# Side-chain changes in a minibinder against electron transfer flavoprotein subunit beta

The surface covered by this 68-residue minibinder on gammaproteobacterial electron transfer flavoprotein subunit beta comprised a helical patch, a loop and an exposed strand. The binder's first helix lay against the patch and loop, while its first strand paired with the target's. All structures and binding outcomes were computed rather than measured.

Target sequence: MKVLVSVKRAIDYNVRIQIKPDGSGVVENGVKHSMNPFDEIAVEQAMRWKEAGSADEVVAVTIGPEAAKEQLRSALAFGCDRAIHVKTDEPVQPLTAARVFEALAKKEEPKVFLMGKQAIDDDSNQTGQMTAALLEWPQATFASEIELDGETAKVTREIDAGLETLDIDLPGVITADLRLNEPRYLKLPDIMKAKKKPIEDTSLDDLGVERAAMLETVKTMAPPQRGGGIKVESVDELVSKLKEKGLL

Starting binder sequence: SEAKDMVKLLRSNLRNGFYTVATTKSRAMREEILREVRATGDEALQRAVSASADGGRYTITLDPRLAH

Co-folded model of the target and the binder:
Amino acid sequence: MKVLVSVKRAIDYNVRIQIKPDGSGVVENGVKHSMNPFDEIAVEQAMRWKEAGSADEVVAVTIGPEAAKEQLRSALAFGCDRAIHVKTDEPVQPLTAARVFEALAKKEEPKVFLMGKQAIDDDSNQTGQMTAALLEWPQATFASEIELDGETAKVTREIDAGLETLDIDLPGVITADLRLNEPRYLKLPDIMKAKKKPIEDTSLDDLGVERAAMLETVKTMAPPQRGGGIKVESVDELVSKLKEKGLL
Amino acid sequence: SEAKDMVKLLRSNLRNGFYTVATTKSRAMREEILREVRATGDEALQRAVSASADGGRYTITLDPRLAH
Repeated sequence: MKVLVSVKRAIDYNVRIQIKPDGSGVVENGVKHSMNPFDEIAVEQAMRWKEAGSADEVVAVTIGPEAAKEQLRSALAFGCDRAIHVKTDEPVQPLTAARVFEALAKKEEPKVFLMGKQAIDDDSNQTGQMTAALLEWPQATFASEIELDGETAKVTREIDAGLETLDIDLPGVITADLRLNEPRYLKLPDIMKAKKKPIEDTSLDDLGVERAAMLETVKTMAPPQRGGGIKVESVDELVSKLKEKGLL
Repeated sequence: SEAKDMVKLLRSNLRNGFYTVATTKSRAMREEILREVRATGDEALQRAVSASADGGRYTITLDPRLAH
């Protein structure tokens, strides 16, 4: 089967995160960037499937500026077969990213689109859910274990009540939690081989994707936990608490 | 359209039991989303979706508990 894996250039996890004075986001100028750790786990999982013979081809994809090719080269060094760079110099909203991923999935026809659960430098955990929604594919989020069984995937995840196991039909979208695996260390021969692997350059225009422009905020939230979470009497109260915390 | 994509998200989140909050400064965009929700003919979705406005921002909320 073919697997797509999204990777994202993110602020390096060793960098102390600073919030802009106006609260609009994190300071990125002059700081080190690397692959988002959640996406590193997704890439490792796809490589384990390839090594086990469950996957035949793994394609790494990213949306970002030219510098994001560094993260694609890292994915190729893990063992991904090829990469697709969707070049844009401007920030990408989650819905725009999902439209790009929809277009890529329709073009590549993978059985699994594997993503990191979120990025460490922003709140982008909606992208997998949005991509699955646009594709009308099943989804399994926050995976801590994934078993491929021909045309299905059995996904185990941790929820507040314990462990939950889902069966989804393929093709599907799966997002990786930190507990899924421990990524391998890259070796110099792998890095050198990665320099020769192909990266396809494309754009939003080439993919026929229009940027989402009219929505300011789209937040997706898990259901409140009974007996252990914030006591909320209504969705209006939940919205008020999100506004109070600056999340809206 | 952006509104149709948003309705796909609302339907998916309803099925999966997720809450959704979406805001826009465009009253027209929110009304288009609401129109597309009605056009689905999905009564559970229509019950779960609500709208509000505050300070020049227009909000769509999905509460899966209201779908019953």

Each mutant was built on and compared with the incumbent, the best design up to that point. All changes were in the binder, and residue numbers above 68 belong to the target.

## R57E

Loop residue R57 formed a salt bridge with target E216. The mutant was predicted to bind about as well as the incumbent and was not kept. E57 found no consistent partner, suggesting that the bridge contributed little.

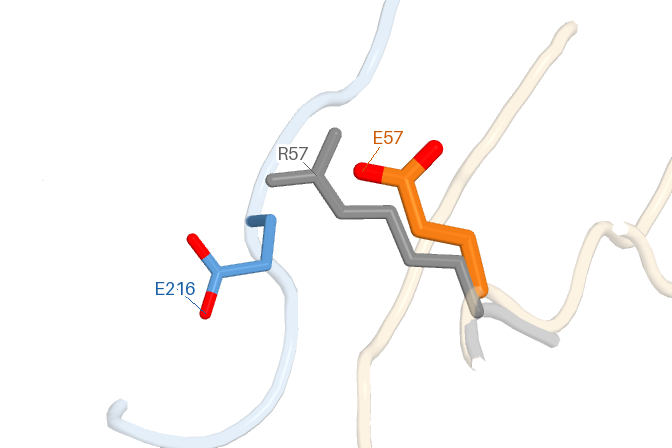
R57E near target E216, with the old side chain in gray, the new one in orange and the target in blue. Here and below, any dashes link polar atoms that lie close in one sampled model; the description keeps to bonds found in a majority of the models.

## K25R

K25, just beyond the first strand, lay against target E216 and paired with its charge. The change was neutral for predicted binding, so lysine stayed. Arginine reproduced both interactions, and either cation apparently served.

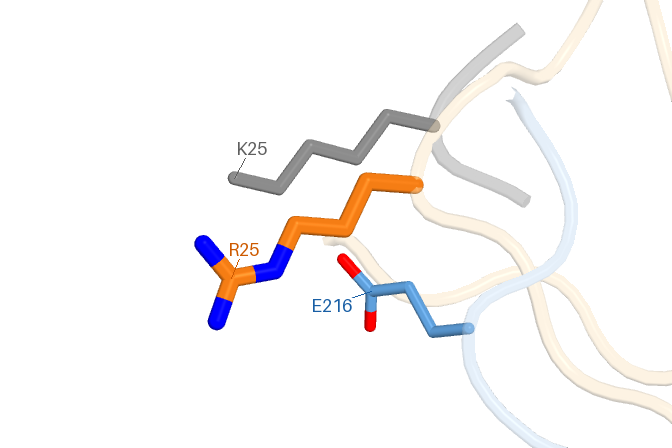
K25R with target E216.

## K8R, A22H and T23H

Helical K8 rested on target L134. In the first strand, A22 grazed target L215, T217 and V218, while T23 made backbone hydrogen bonds with E216 and T217. The computed verdict was a severely impaired binder, which was discarded. No reliable complex emerged. Adjacent histidines may have crowded the strand pairing, although K8R could also have contributed.

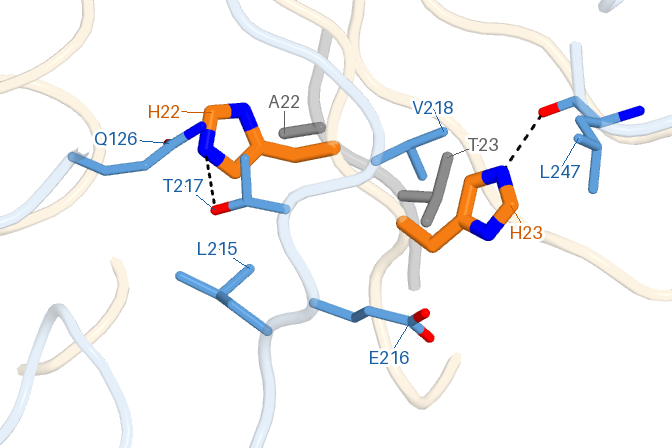
T23H and A22H near target L215, E216, T217 and V218.

## T24F

T24, ending the first strand, touched target L215 and hydrogen-bonded to the backbone of M214. With phenylalanine, the binder was predicted to grip better, and this mutant became the incumbent. F24 lay against both M214 and L215. Covering these hydrophobic side chains probably outweighed losing the hydrogen bond and the neighbouring K25 salt bridge.

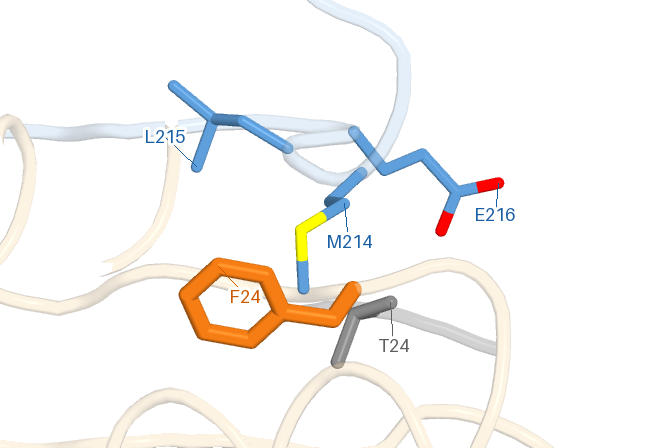
T24F with target M214, L215 and E216.

## E2D, F18L, Y19F and M29G

E2, early in the first helix, contacted target L95 and hydrogen-bonded to the backbone of A213, M214 and L215. Loop residue F18 covered target T220 to A222, strand residue Y19 paired with M221 and touched P224 and L238, and M29 in the second helix met M214. Predicted binding went down, and the incumbent stood.

D2 gained a salt bridge to target R99 but lost the bond to L215. L18 retained only T220, G29 scarcely reached M214, and F19 preserved the strand pairing. The shorter side chains plausibly covered too little surface, but their effects were not separated.

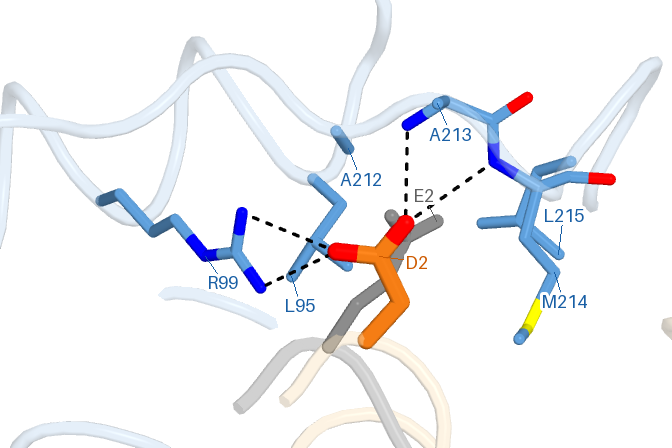
E2D with target L95, R99 and A212 to L215.

## S1L, V21P and I33M

S1 brushed target R99, and I33 in the second helix touched M214. Strand residue V21 paired with target K219 and contacted V239, L242 and L248. The interaction was strongly disfavoured in the prediction, and the mutant was dropped.

L1 remained peripheral and M33 drew away from M214. P21 kept a backbone bond to K219 but left the hydrophobic cluster. Proline lacks an amide hydrogen and suits strands poorly, making it a likely but unconfirmed cause.

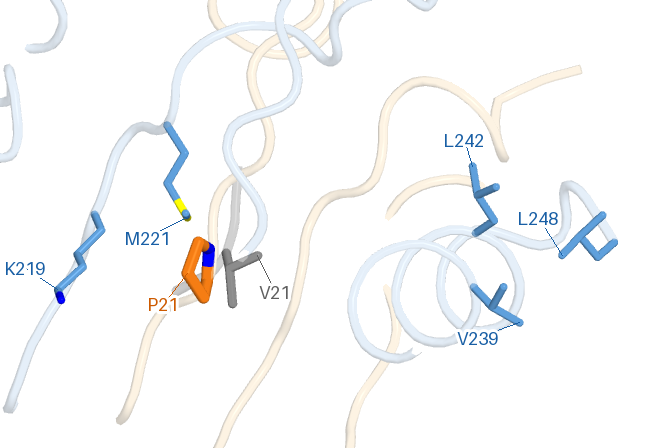
V21P with target K219, M221, V239, L242 and L248.

## E2N

E2 lay against target L95 and A212 to M214, bonding to the loop's backbone. This mutant was a large predicted regression and was set aside. N2 hydrogen-bonded to target R99 and still touched M214, but lost all its bonds to the loop backbone. A shorter, neutral amide probably could not replace a carboxylate accepting hydrogen bonds from backbone NH groups.

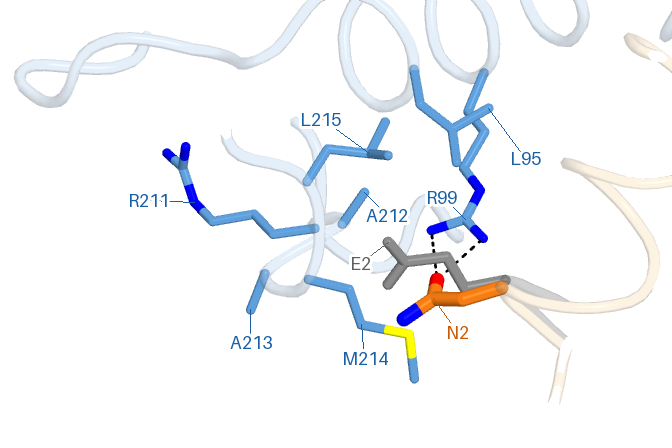
E2N with target L95, R99 and R211 to L215.

## K8E, Y19D and R65E

K8 contacted target L134, Y19 lay on P224 and L238, and loop residue R65 hydrogen-bonded to the backbone of V232. Together the changes greatly hurt predicted binding and were not retained. The binder's position became uncertain. Aspartate may have been costly in the hydrophobic surroundings of position 19, though either charge reversal could also have mattered.

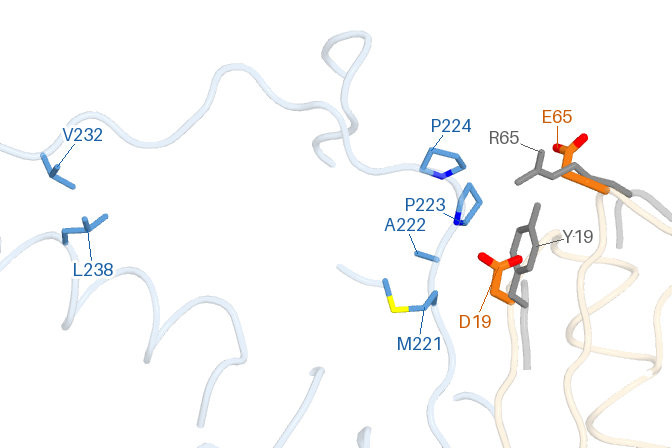
Y19D and R65E near target M221 to P224, V232 and L238.

## E2D, T23M, F24R and E32Y

E2 held the target loop, T23 bonded to target E216 and T217, F24 covered M214 and L215, and E32 in the second helix touched M214. The modelled verdict was a much weaker binder, leaving the incumbent in place. No dependable arrangement was found. Shortening the acid while putting a charge against hydrophobic residues may have undermined the same loop from both positions.

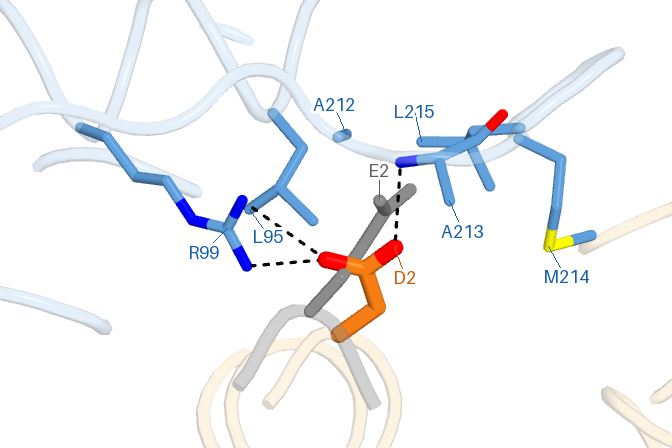
E2D near target L95, R99 and A212 to L215.

## F18L, K25A, M29L and R65K

F18 covered target T220 to A222, K25 bonded to the M214 backbone and touched E216, M29 met M214, and R65 bonded to V232. This binder was expected to grip far worse and was rejected. Its placement was unreliable, so contacts could not explain why mostly conservative changes cost so much.

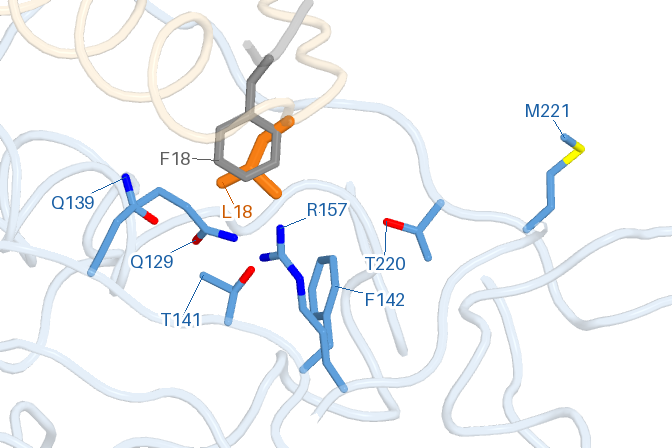
F18L near target Q129, Q139, T141, T220 and M221.

## E2P

E2 hydrogen-bonded to the backbone of target A213 to L215. With proline, computed binding fell steeply, and glutamate was retained. No convincing complex formed. Proline is often tolerated at the start of a helix, so the missing carboxylate was the likelier cause, consistent with E2N.

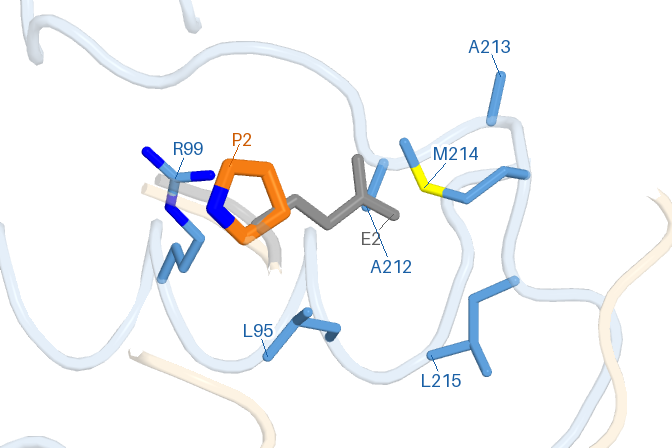
E2P near target L95, R99 and A212 to L215.

## M6I, L9F, Y19M and T61V

In the first helix, M6 touched target L215 and L9 touched M130 and A133. Y19 lay on target P224 and L238, and T61 in the third strand met V235. The interaction was predicted to be strongly favoured, and all four changes entered the incumbent.

I6 added contacts with target L95 and M214, and F9 extended to Q126, Q129 and V218. M19 kept the strand pairing while lying along target M221, P223 and P224, and V61 added L238. Fuller hydrophobic packing was the probable reason, although no single change could be credited.

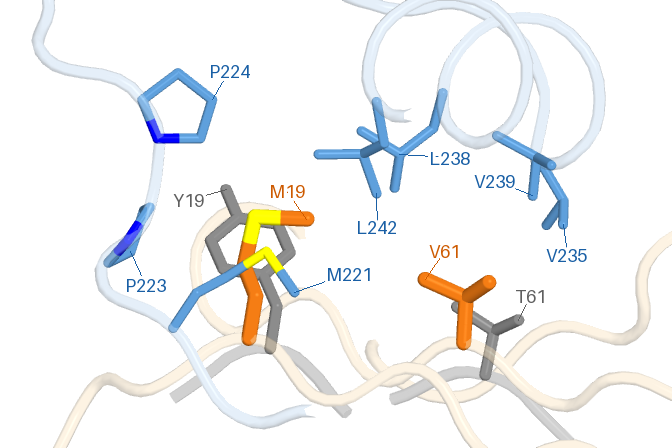
Y19M and T61V with target M221, P223, P224, V235 and L238.

## F24T

F24 covered target M214 and L215. Restoring threonine was a large predicted regression, so phenylalanine stayed. T24 regained its hydrogen bond to the M214 backbone, and K25 its salt bridge, but both positions 24 and 6 stopped packing against M214. As with T24F, nonpolar coverage appeared more valuable here than those polar bonds.

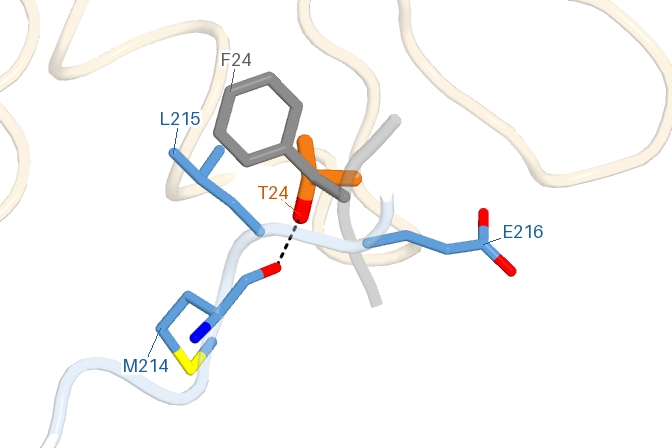
F24T with target M214, L215 and E216.

## S1F, D5Y, F18A and A51F

S1 grazed target R99, while helical D5 formed a salt bridge with it and touched L134. F18 rested on target T220, and A51 in the second strand lay just within reach of V235. The changes badly hurt modelled binding and were abandoned. No trustworthy complex resulted. The lost acid, the removed ring and crowding by new aromatics were all possible causes.

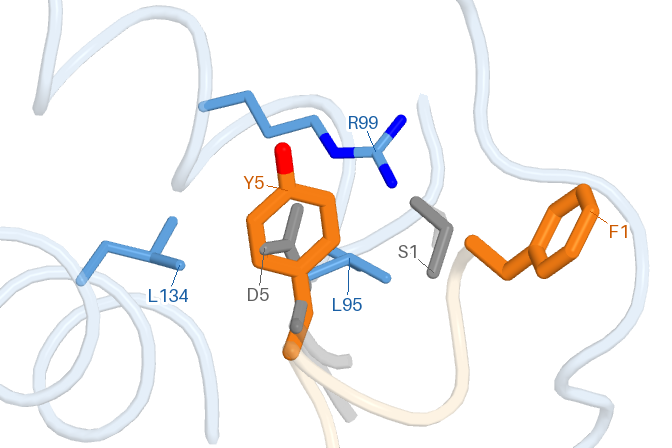
D5Y and S1F near target L95, R99 and L134.

## N13S, M29I and R57E

Helical N13 hydrogen-bonded to target T220, M29 touched M214, and R57 now sat near the like charge of K243. The computed verdict was an improved binder, which became the incumbent.

S13 had no persistent contact, while binder F9 now reached T220, and I29 stayed on M214. E57 formed a salt bridge with target K243. Replacing repulsion with attraction may have helped, but R57E alone had been neutral in the starting design, so any benefit probably depended on the surrounding changes.

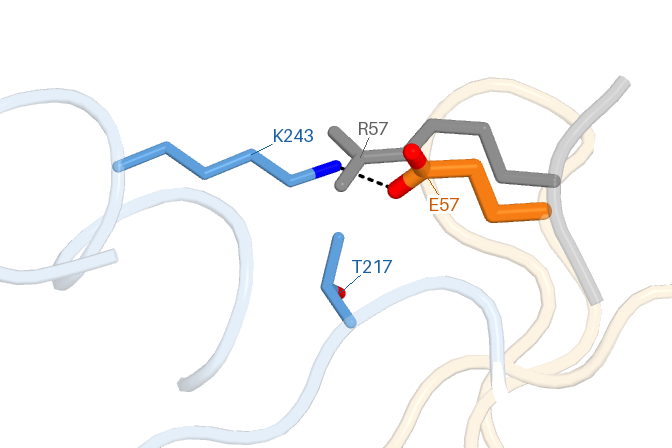
R57E with target T217 and K243.

## The resulting design

The best design overall carried M6I, L9F, N13S, Y19M, T24F, M29I, R57E and T61V. It had a confidently modelled interface and was predicted to bind far better than the starting design.

Final binder sequence: SEAKDIVKFLRSSLRNGFMTVATFKSRAIREEILREVRATGDEALQRAVSASADGGEYTIVLDPRLAH

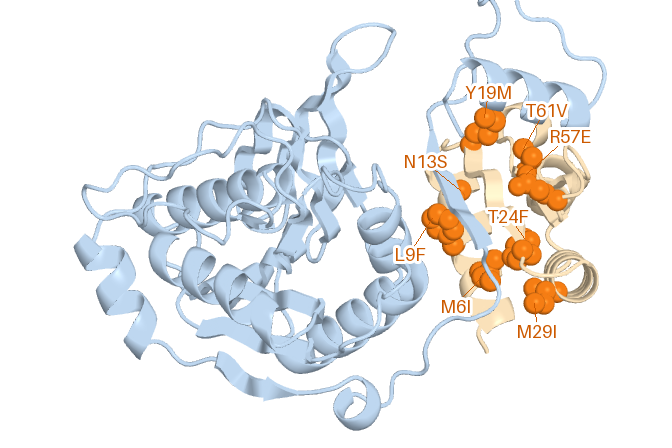
The final complex, with the target in pale blue, the binder in pale orange and side chains differing from the start as orange spheres.

## What the predictions favour

The clearest preferences lay at the target's A213 to L215 loop: glutamate at binder position 2 to engage its backbone, and phenylalanine rather than threonine at 24 to cover M214 and L215. Both were supported by single changes.

Grouped changes favoured hydrophobic side chains at 6, 9, 19 and 61, with isoleucine near target L95 and phenylalanine against M130 and A133. The best model also retained backbone pairing through binder 19, 21 and 23, and placed acids at 5 and 57 opposite target R99 and K243. Salt bridges to target E216 appeared dispensable.

The predictions argued against replacing E2 with asparagine or proline and, less conclusively, against shortening it to aspartate, shrinking F18, or putting proline, charge or adjacent histidines into the pairing strand.